# Tuning a helical minibinder against a DUF538 protein

The most distinctive residue at this site is a tryptophan, which follows a leucine and an isoleucine to form a hydrophobic stretch. The rest of the site includes a tyrosine and several basic side chains, spread over strands and loops. The target is a DUF538 domain-containing protein from flowering plants (Mesangiospermae). Every structure and outcome here comes from computation, not from measurement.

Target sequence: MSTARTIERQREGAEIYRGEEICRKMSMELLEKVHLPRGLLLLPDLEEVGYKQSTGFVWLKQKKRADHYFREIRHLVSYAPEVTAFVENRRMKKIAGVKTKEMLIWVTLSDMYIEDPASGKITFKTPAGLSRSYPVSAFEPEQAEEEAEKNEKEQQQTN

Starting binder: NDENYSVEELQAMYDALEASVNEGDSAEEIMRKMAIAIRLLIRIDRKLDRLFDQPPSEDNERQIRQVIRIMVQATDLLNKLAKMLAAQ

The 88-residue binder meets the target with helices 2 and 3. Each candidate is made from the baseline, meaning the best design so far, and compared with it.

## Candidate 1: V72R

Binder V72, on helix 3, rests against target D67 and L76. Predicted affinity class for V72R: compromised. The complex can no longer be modelled with confidence. Arginine could in principle pair with D67, but it is probably too long for this spot, and target R65 nearby may repel it.

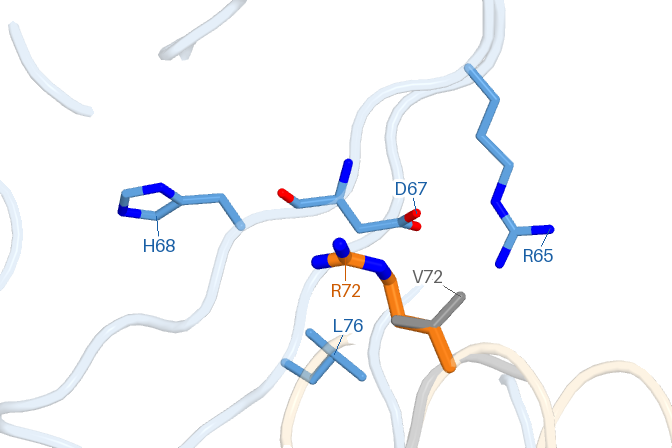
V72R laid onto the earlier pose, with the old side chain gray, the new one orange, and target R65, D67, H68 and L76 blue. Only one of the repeated predictions is pictured each time, with dashes for its possible hydrogen bonds; only those that persist from model to model count as bonds in the text.

## Candidate 2: F52V

On helix 2, binder F52 lies against target Y69, R71 and R74. With F52V, predicted binding comes out stronger than for the baseline. Valine only grazes Y69 and R74, but binder D53 gains a salt bridge to R74, while binder L78 eases away from target L104. Removing the bulky ring may let the helix settle differently. F52V is carried forward.

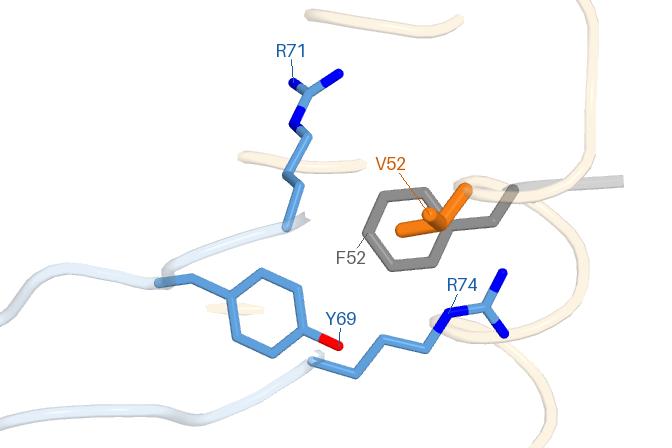
F52V beside target Y69, R71 and R74.

## Candidate 3: D76Q

Binder D76, on helix 3, forms a salt bridge with target R65 and a hydrogen bond to target W106. So here's the deal with the D76Q variant: it is predicted to bind far worse. No reliable binding mode emerges. Glutamine can still make hydrogen bonds, but it is longer and neutral, which suggests that the charge or geometry of aspartate matters.

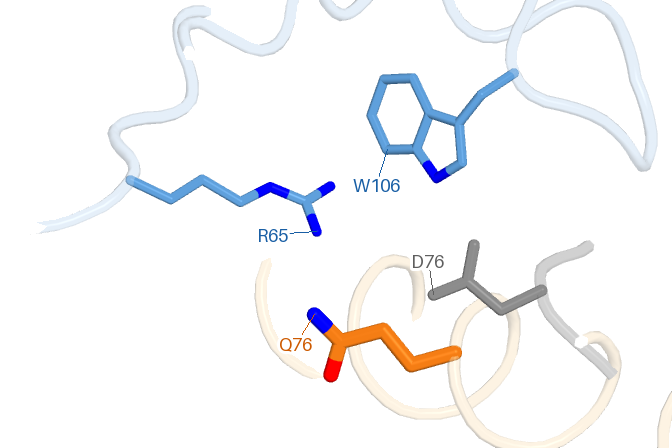
D76Q with target R65 and W106.

## Candidate 4: I68V+T75V+N79Y

Along helix 3, I68 contacts target Y69, T75 contacts target K101 and W106, and N79 brushes target L104, I105 and W106. Predicted affinity class for I68V+T75V+N79Y: essentially unaltered, so the baseline stays.

Both valines keep their predecessors' partners, and Y79 lies against I105 and W106 while hydrogen bonding to the W106 backbone. Binder V52 and M71 gain packing with target R74 and Y69 respectively, but binder D76 loses its hydrogen bond to W106. Gains and losses may cancel.

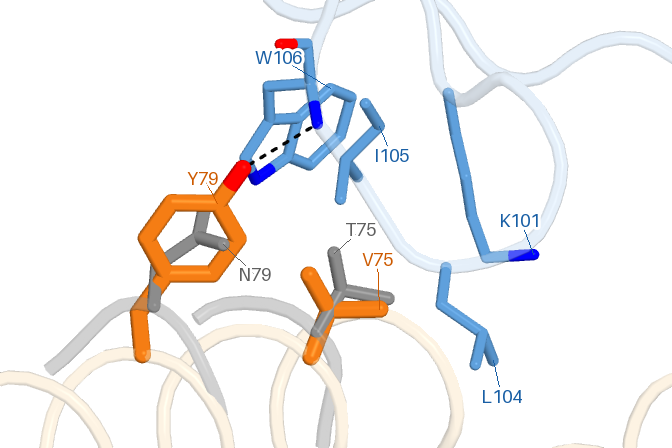
T75V and N79Y among target K101, L104, I105 and W106.

## Candidate 5: I68L

This mutation swaps binder I68, which sits against target Y69, for its isomer. With I68L, modelled binding comes out weaker than for the baseline, and the binder's placement becomes uncertain. Size and hydrophobicity hardly change, so shape is the likely cause: isoleucine branches closer to the backbone and may fit the ring better.

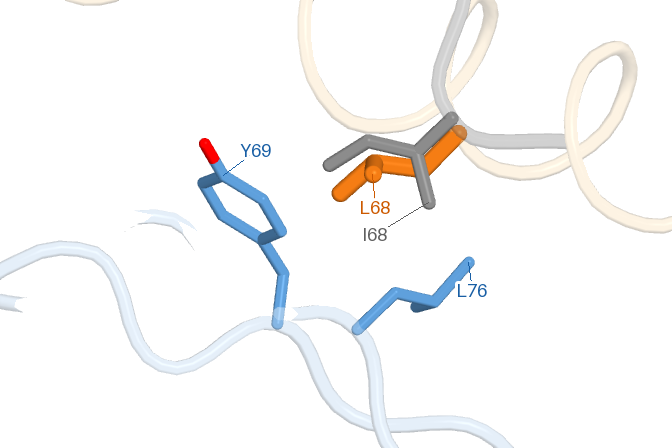
I68L near target Y69 and L76.

## Candidate 6: D76L

Leucine replaces the binder aspartate that links target R65 and W106. Here's the deal with D76L: it is expected to bind far worse. The prediction yields no trustworthy pose. Leucine's side chain can form neither the salt bridge nor the hydrogen bond. With polar and hydrophobic replacements both faring badly, the carboxylate looks like an anchor.

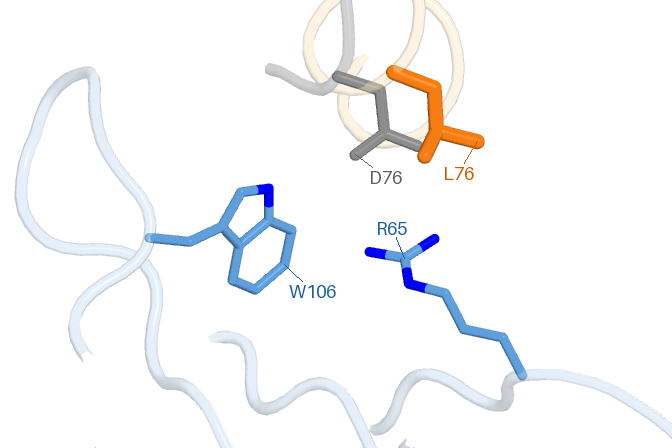
D76L with target R65 and W106.

## Candidate 7: L78M

In the baseline, L78 on helix 3 only skims target L104. Predicted affinity class for L78M: improved. Methionine settles against target L104 and I105, and neighbouring binder N79 now engages I105 and W106, including a hydrogen bond to the W106 backbone. The longer, flexible side chain plausibly seats this end of the helix better on the hydrophobic stretch. L78M joins F52V in the baseline.

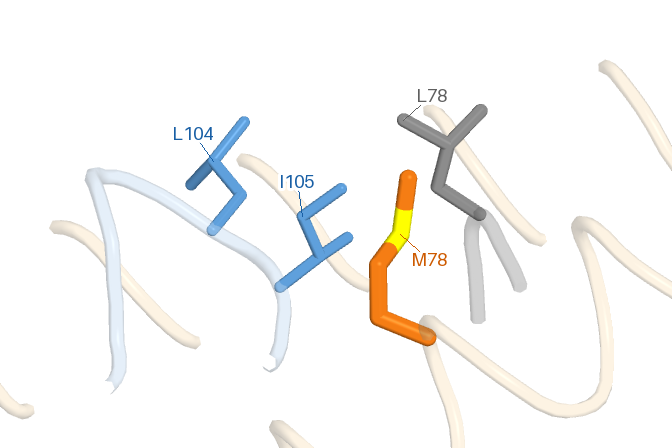
L78M beside target L104 and I105.

## Candidate 8: V52L+R65P

Binder V52 currently leans on target R74. The binder's own R65, in helix 3, has only glancing contact with target N151 and E154. With V52L+R65P, computed binding comes out stronger than for the baseline.

L52 reaches target Y69, R71 and R74, while P65 has no lasting target contact. Leucine may recover phenylalanine's reach without its bulk. However, proline removes a positive charge and could reshape the helix, so neither mutation can take sole credit. Both are kept.

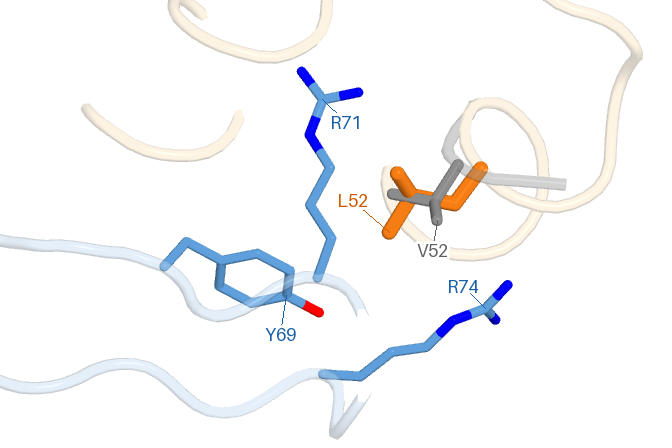
V52L with target Y69, R71 and R74.

## Candidate 9: I68A

Binder I68, in contact with target Y69, is trimmed to alanine. So here's the deal with I68A: it is predicted to bind worse. Alanine still touches Y69, but a methyl group presumably covers much less of the ring. Taken with the leucine and valine variants, this hints at a preference for a beta-branched side chain.

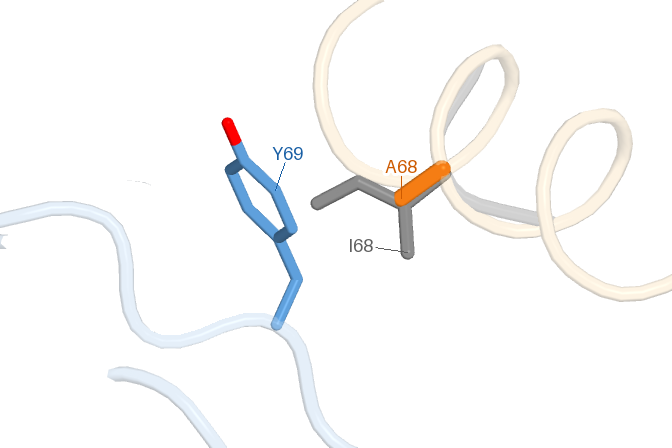
I68A and target Y69, with the old binder laid onto the new pose.

## Candidate 10: I38L+L52I

On helix 2, I38 touches target L104, and L52 touches target Y69, R71 and R74. Predicted affinity class for I38L+L52I: compromised. Both new residues keep the same partners, so the contacts don't explain the drop. Altered branching may spoil the fit at either position.

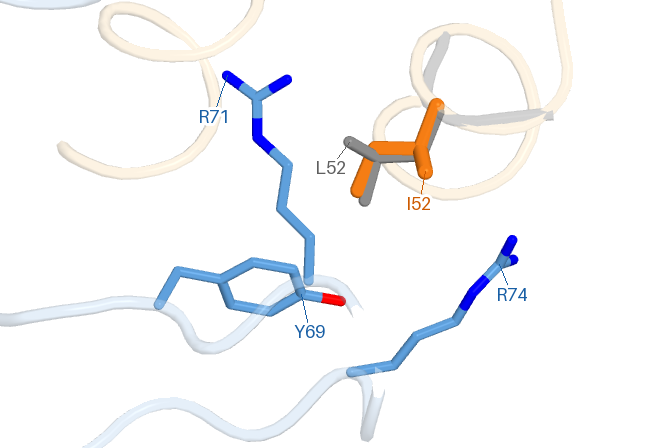
L52I with target Y69, R71 and R74, the old binder laid onto the new pose.

## Candidate 11: D45E+N79S

D45 on helix 2 forms a salt bridge with target K101, while binder N79 contacts target I105 and W106 and bonds to the latter's backbone. With D45E+N79S, predicted binding comes out about equal to the baseline. Glutamate keeps the salt bridge, and serine keeps the hydrogen bond but gives up the packing. Preserving the polar links may be enough here. Neither mutation is kept.

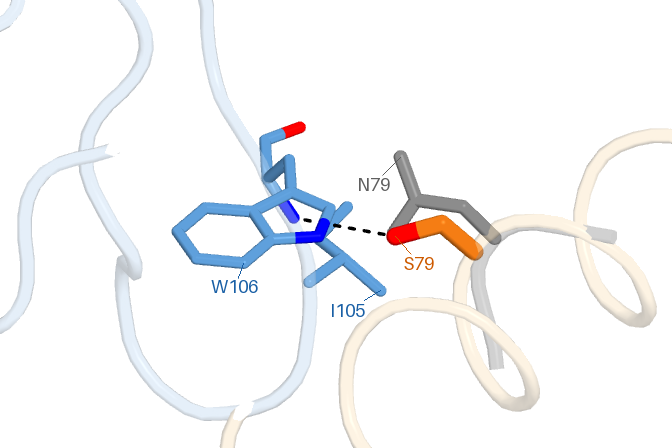
N79S beside target I105 and W106.

## Candidate 12: N22S

Binder N22 sits in a loop and has no stable contact with the target. The deal with N22S is that it is expected to bind about the same. Serine doesn't engage the target either, which likely explains the result, and the baseline stands.

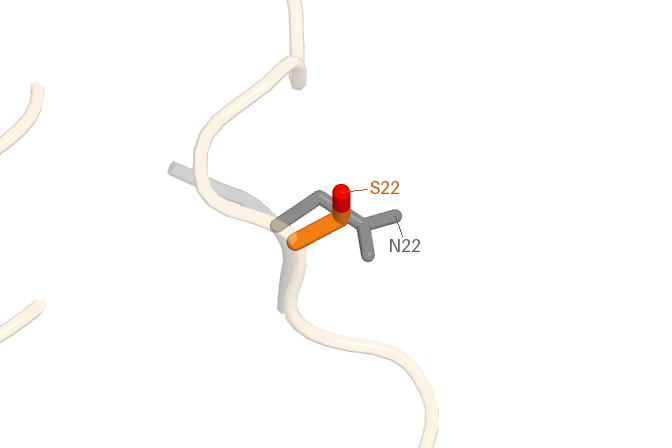
N22S, with no target residue close enough to draw.

## Candidate 13: E3R+P55K

Binder E3 and P55 are also loop residues without persistent target contacts. Predicted affinity class for E3R+P55K: essentially unaltered. Neither new side chain finds a partner, so extra positive charge seems tolerated away from the interface. The pair is not carried forward.

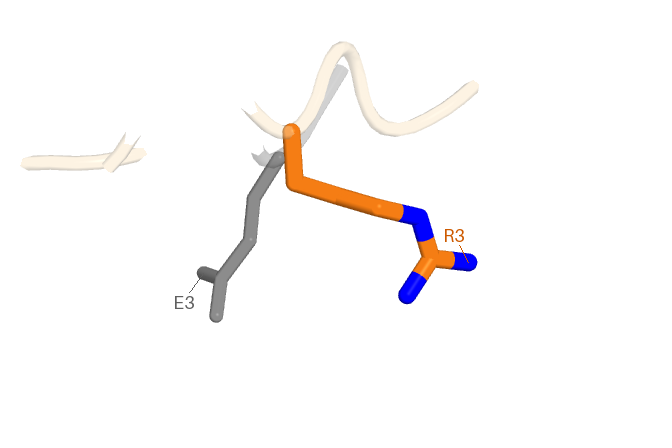
E3R, with the old binder laid onto the new pose and no target residue in drawing range.

## Candidate 14: D2N+I38T+A82L

Binder I38 rests on target L104, whereas D2 in a loop and A82 on helix 3 make no consistent target contact. With D2N+I38T+A82L, modelled binding comes out stronger than for the baseline.

L82 now reaches target I105, T38 stays against L104, and N2 remains unengaged. Wider coverage of the hydrophobic stretch by leucine is a plausible explanation, but no variant isolates it. All three mutations enter the baseline.

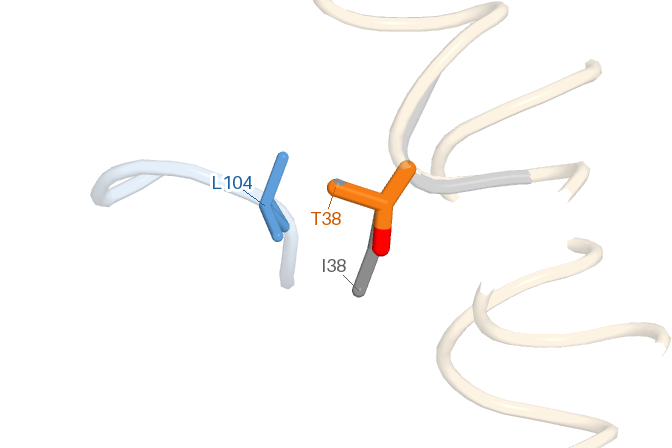
I38T and target L104, with the old binder laid onto the new pose.

## Candidate 15: R32A+E58A+M78L

Binder M78 lies against target L104 and I105, while R32 on helix 2 and E58 on helix 3 have no regular target partner. So here's the deal with R32A+E58A+M78L: it is predicted to bind worse.

The alanines stay out of the interface and L78 still contacts L104 and I105, but binder N79 loses its packing against I105. That fits the preference for methionine in candidate 7, although the alanines could also contribute.

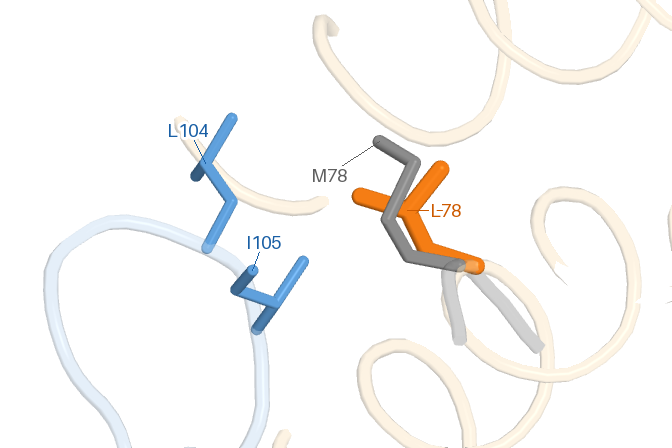
M78L beside target L104 and I105.

## Candidate 16: M34I

Binder M34, on helix 2, has no sustained contact with the target. Predicted affinity class for M34I: essentially unaltered. Isoleucine makes none either, and binder M78 loses its contact with target I105 at no evident cost. That contact alone therefore may not explain methionine's advantage at 78. The baseline keeps M34.

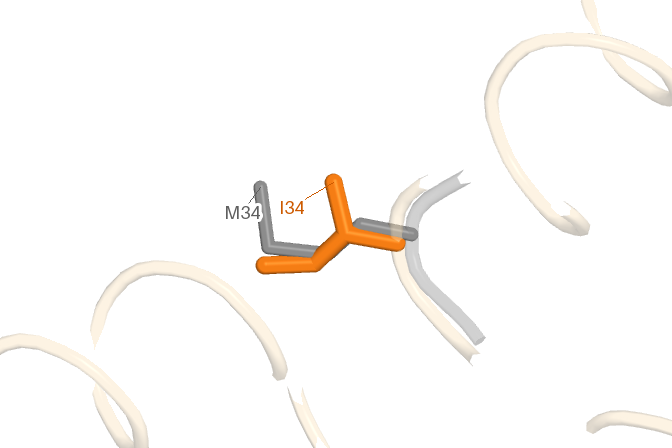
M34I, with no target residue near enough to show.

## Candidate 17: D45E

Binder D45, paired with target K101, is now mutated on its own. With D45E, computed binding comes out about equal to the baseline. Here glutamate only brushes K101, which suggests that this salt bridge contributes little. Aspartate stays.

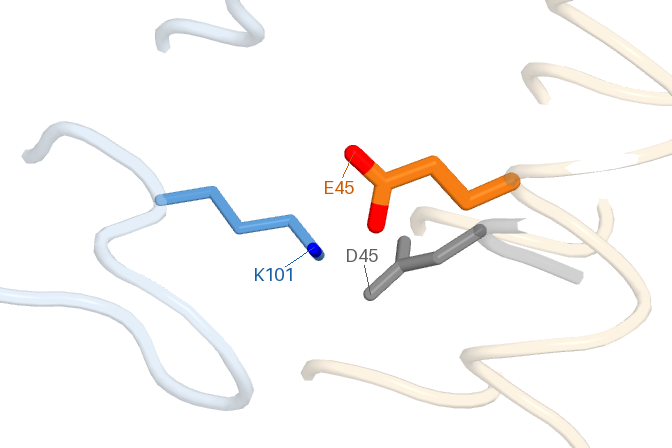
D45E with target K101.

## Candidate 18: E58T

Binder E58, on helix 3, holds no stable target contact. The deal with E58T is that it is predicted to bind about the same. Threonine also stays out of the interface, so glutamate seems dispensable here. The mutation is not adopted.

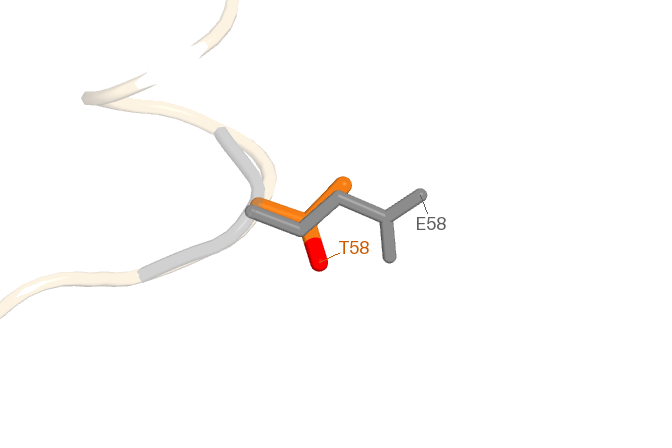
E58T, with the old binder laid onto the new pose and no target residue close enough to draw.

## The final design and what this target wants

The best design is candidate 14, which carries D2N+I38T+F52L+R65P+L78M+A82L relative to the start. It is predicted to bind far better than the starting binder, with a confidently modelled interface.

Final binder: NNENYSVEELQAMYDALEASVNEGDSAEEIMRKMAIATRLLIRIDRKLDRLLDQPPSEDNERQIPQVIRIMVQATDLMNKLLKMLAAQ

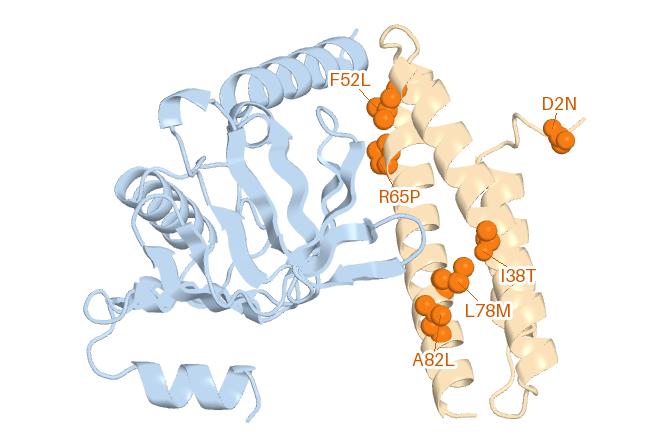
The final complex, with the target pale blue, the binder pale orange, and side chains that differ from the start as orange spheres.

Above all, the predictions favor aspartate at binder position 76, facing target R65 and W106. Other binder acids complement the basic surface, with D49 and D53 meeting target R74 and E61 meeting target R71, though these are untested by mutation. Position 45, near target K101, accepts either acid.

Around target Y69, the predictions favor aliphatic side chains of a particular shape. Binder position 68 suits isoleucine, with valine tolerated in a combination. At 52, valine beats phenylalanine, and leucine together with P65 does better still. Binder M71 and V72 cover target L76.

Along target L104, I105 and W106, the favored arrangement has methionine at binder position 78 and a residue at 79 that can hydrogen bond to the W106 backbone. Binder T38, L41, T75 and L82 complete the packing, with T38 and L82 supported only as part of a group.

The models argue against neutral replacements at 76, arginine at 72, leucine or alanine at 68, a return to leucine at 78, and the I38L+L52I pair. Candidates that change only residues outside the interface make little predicted difference.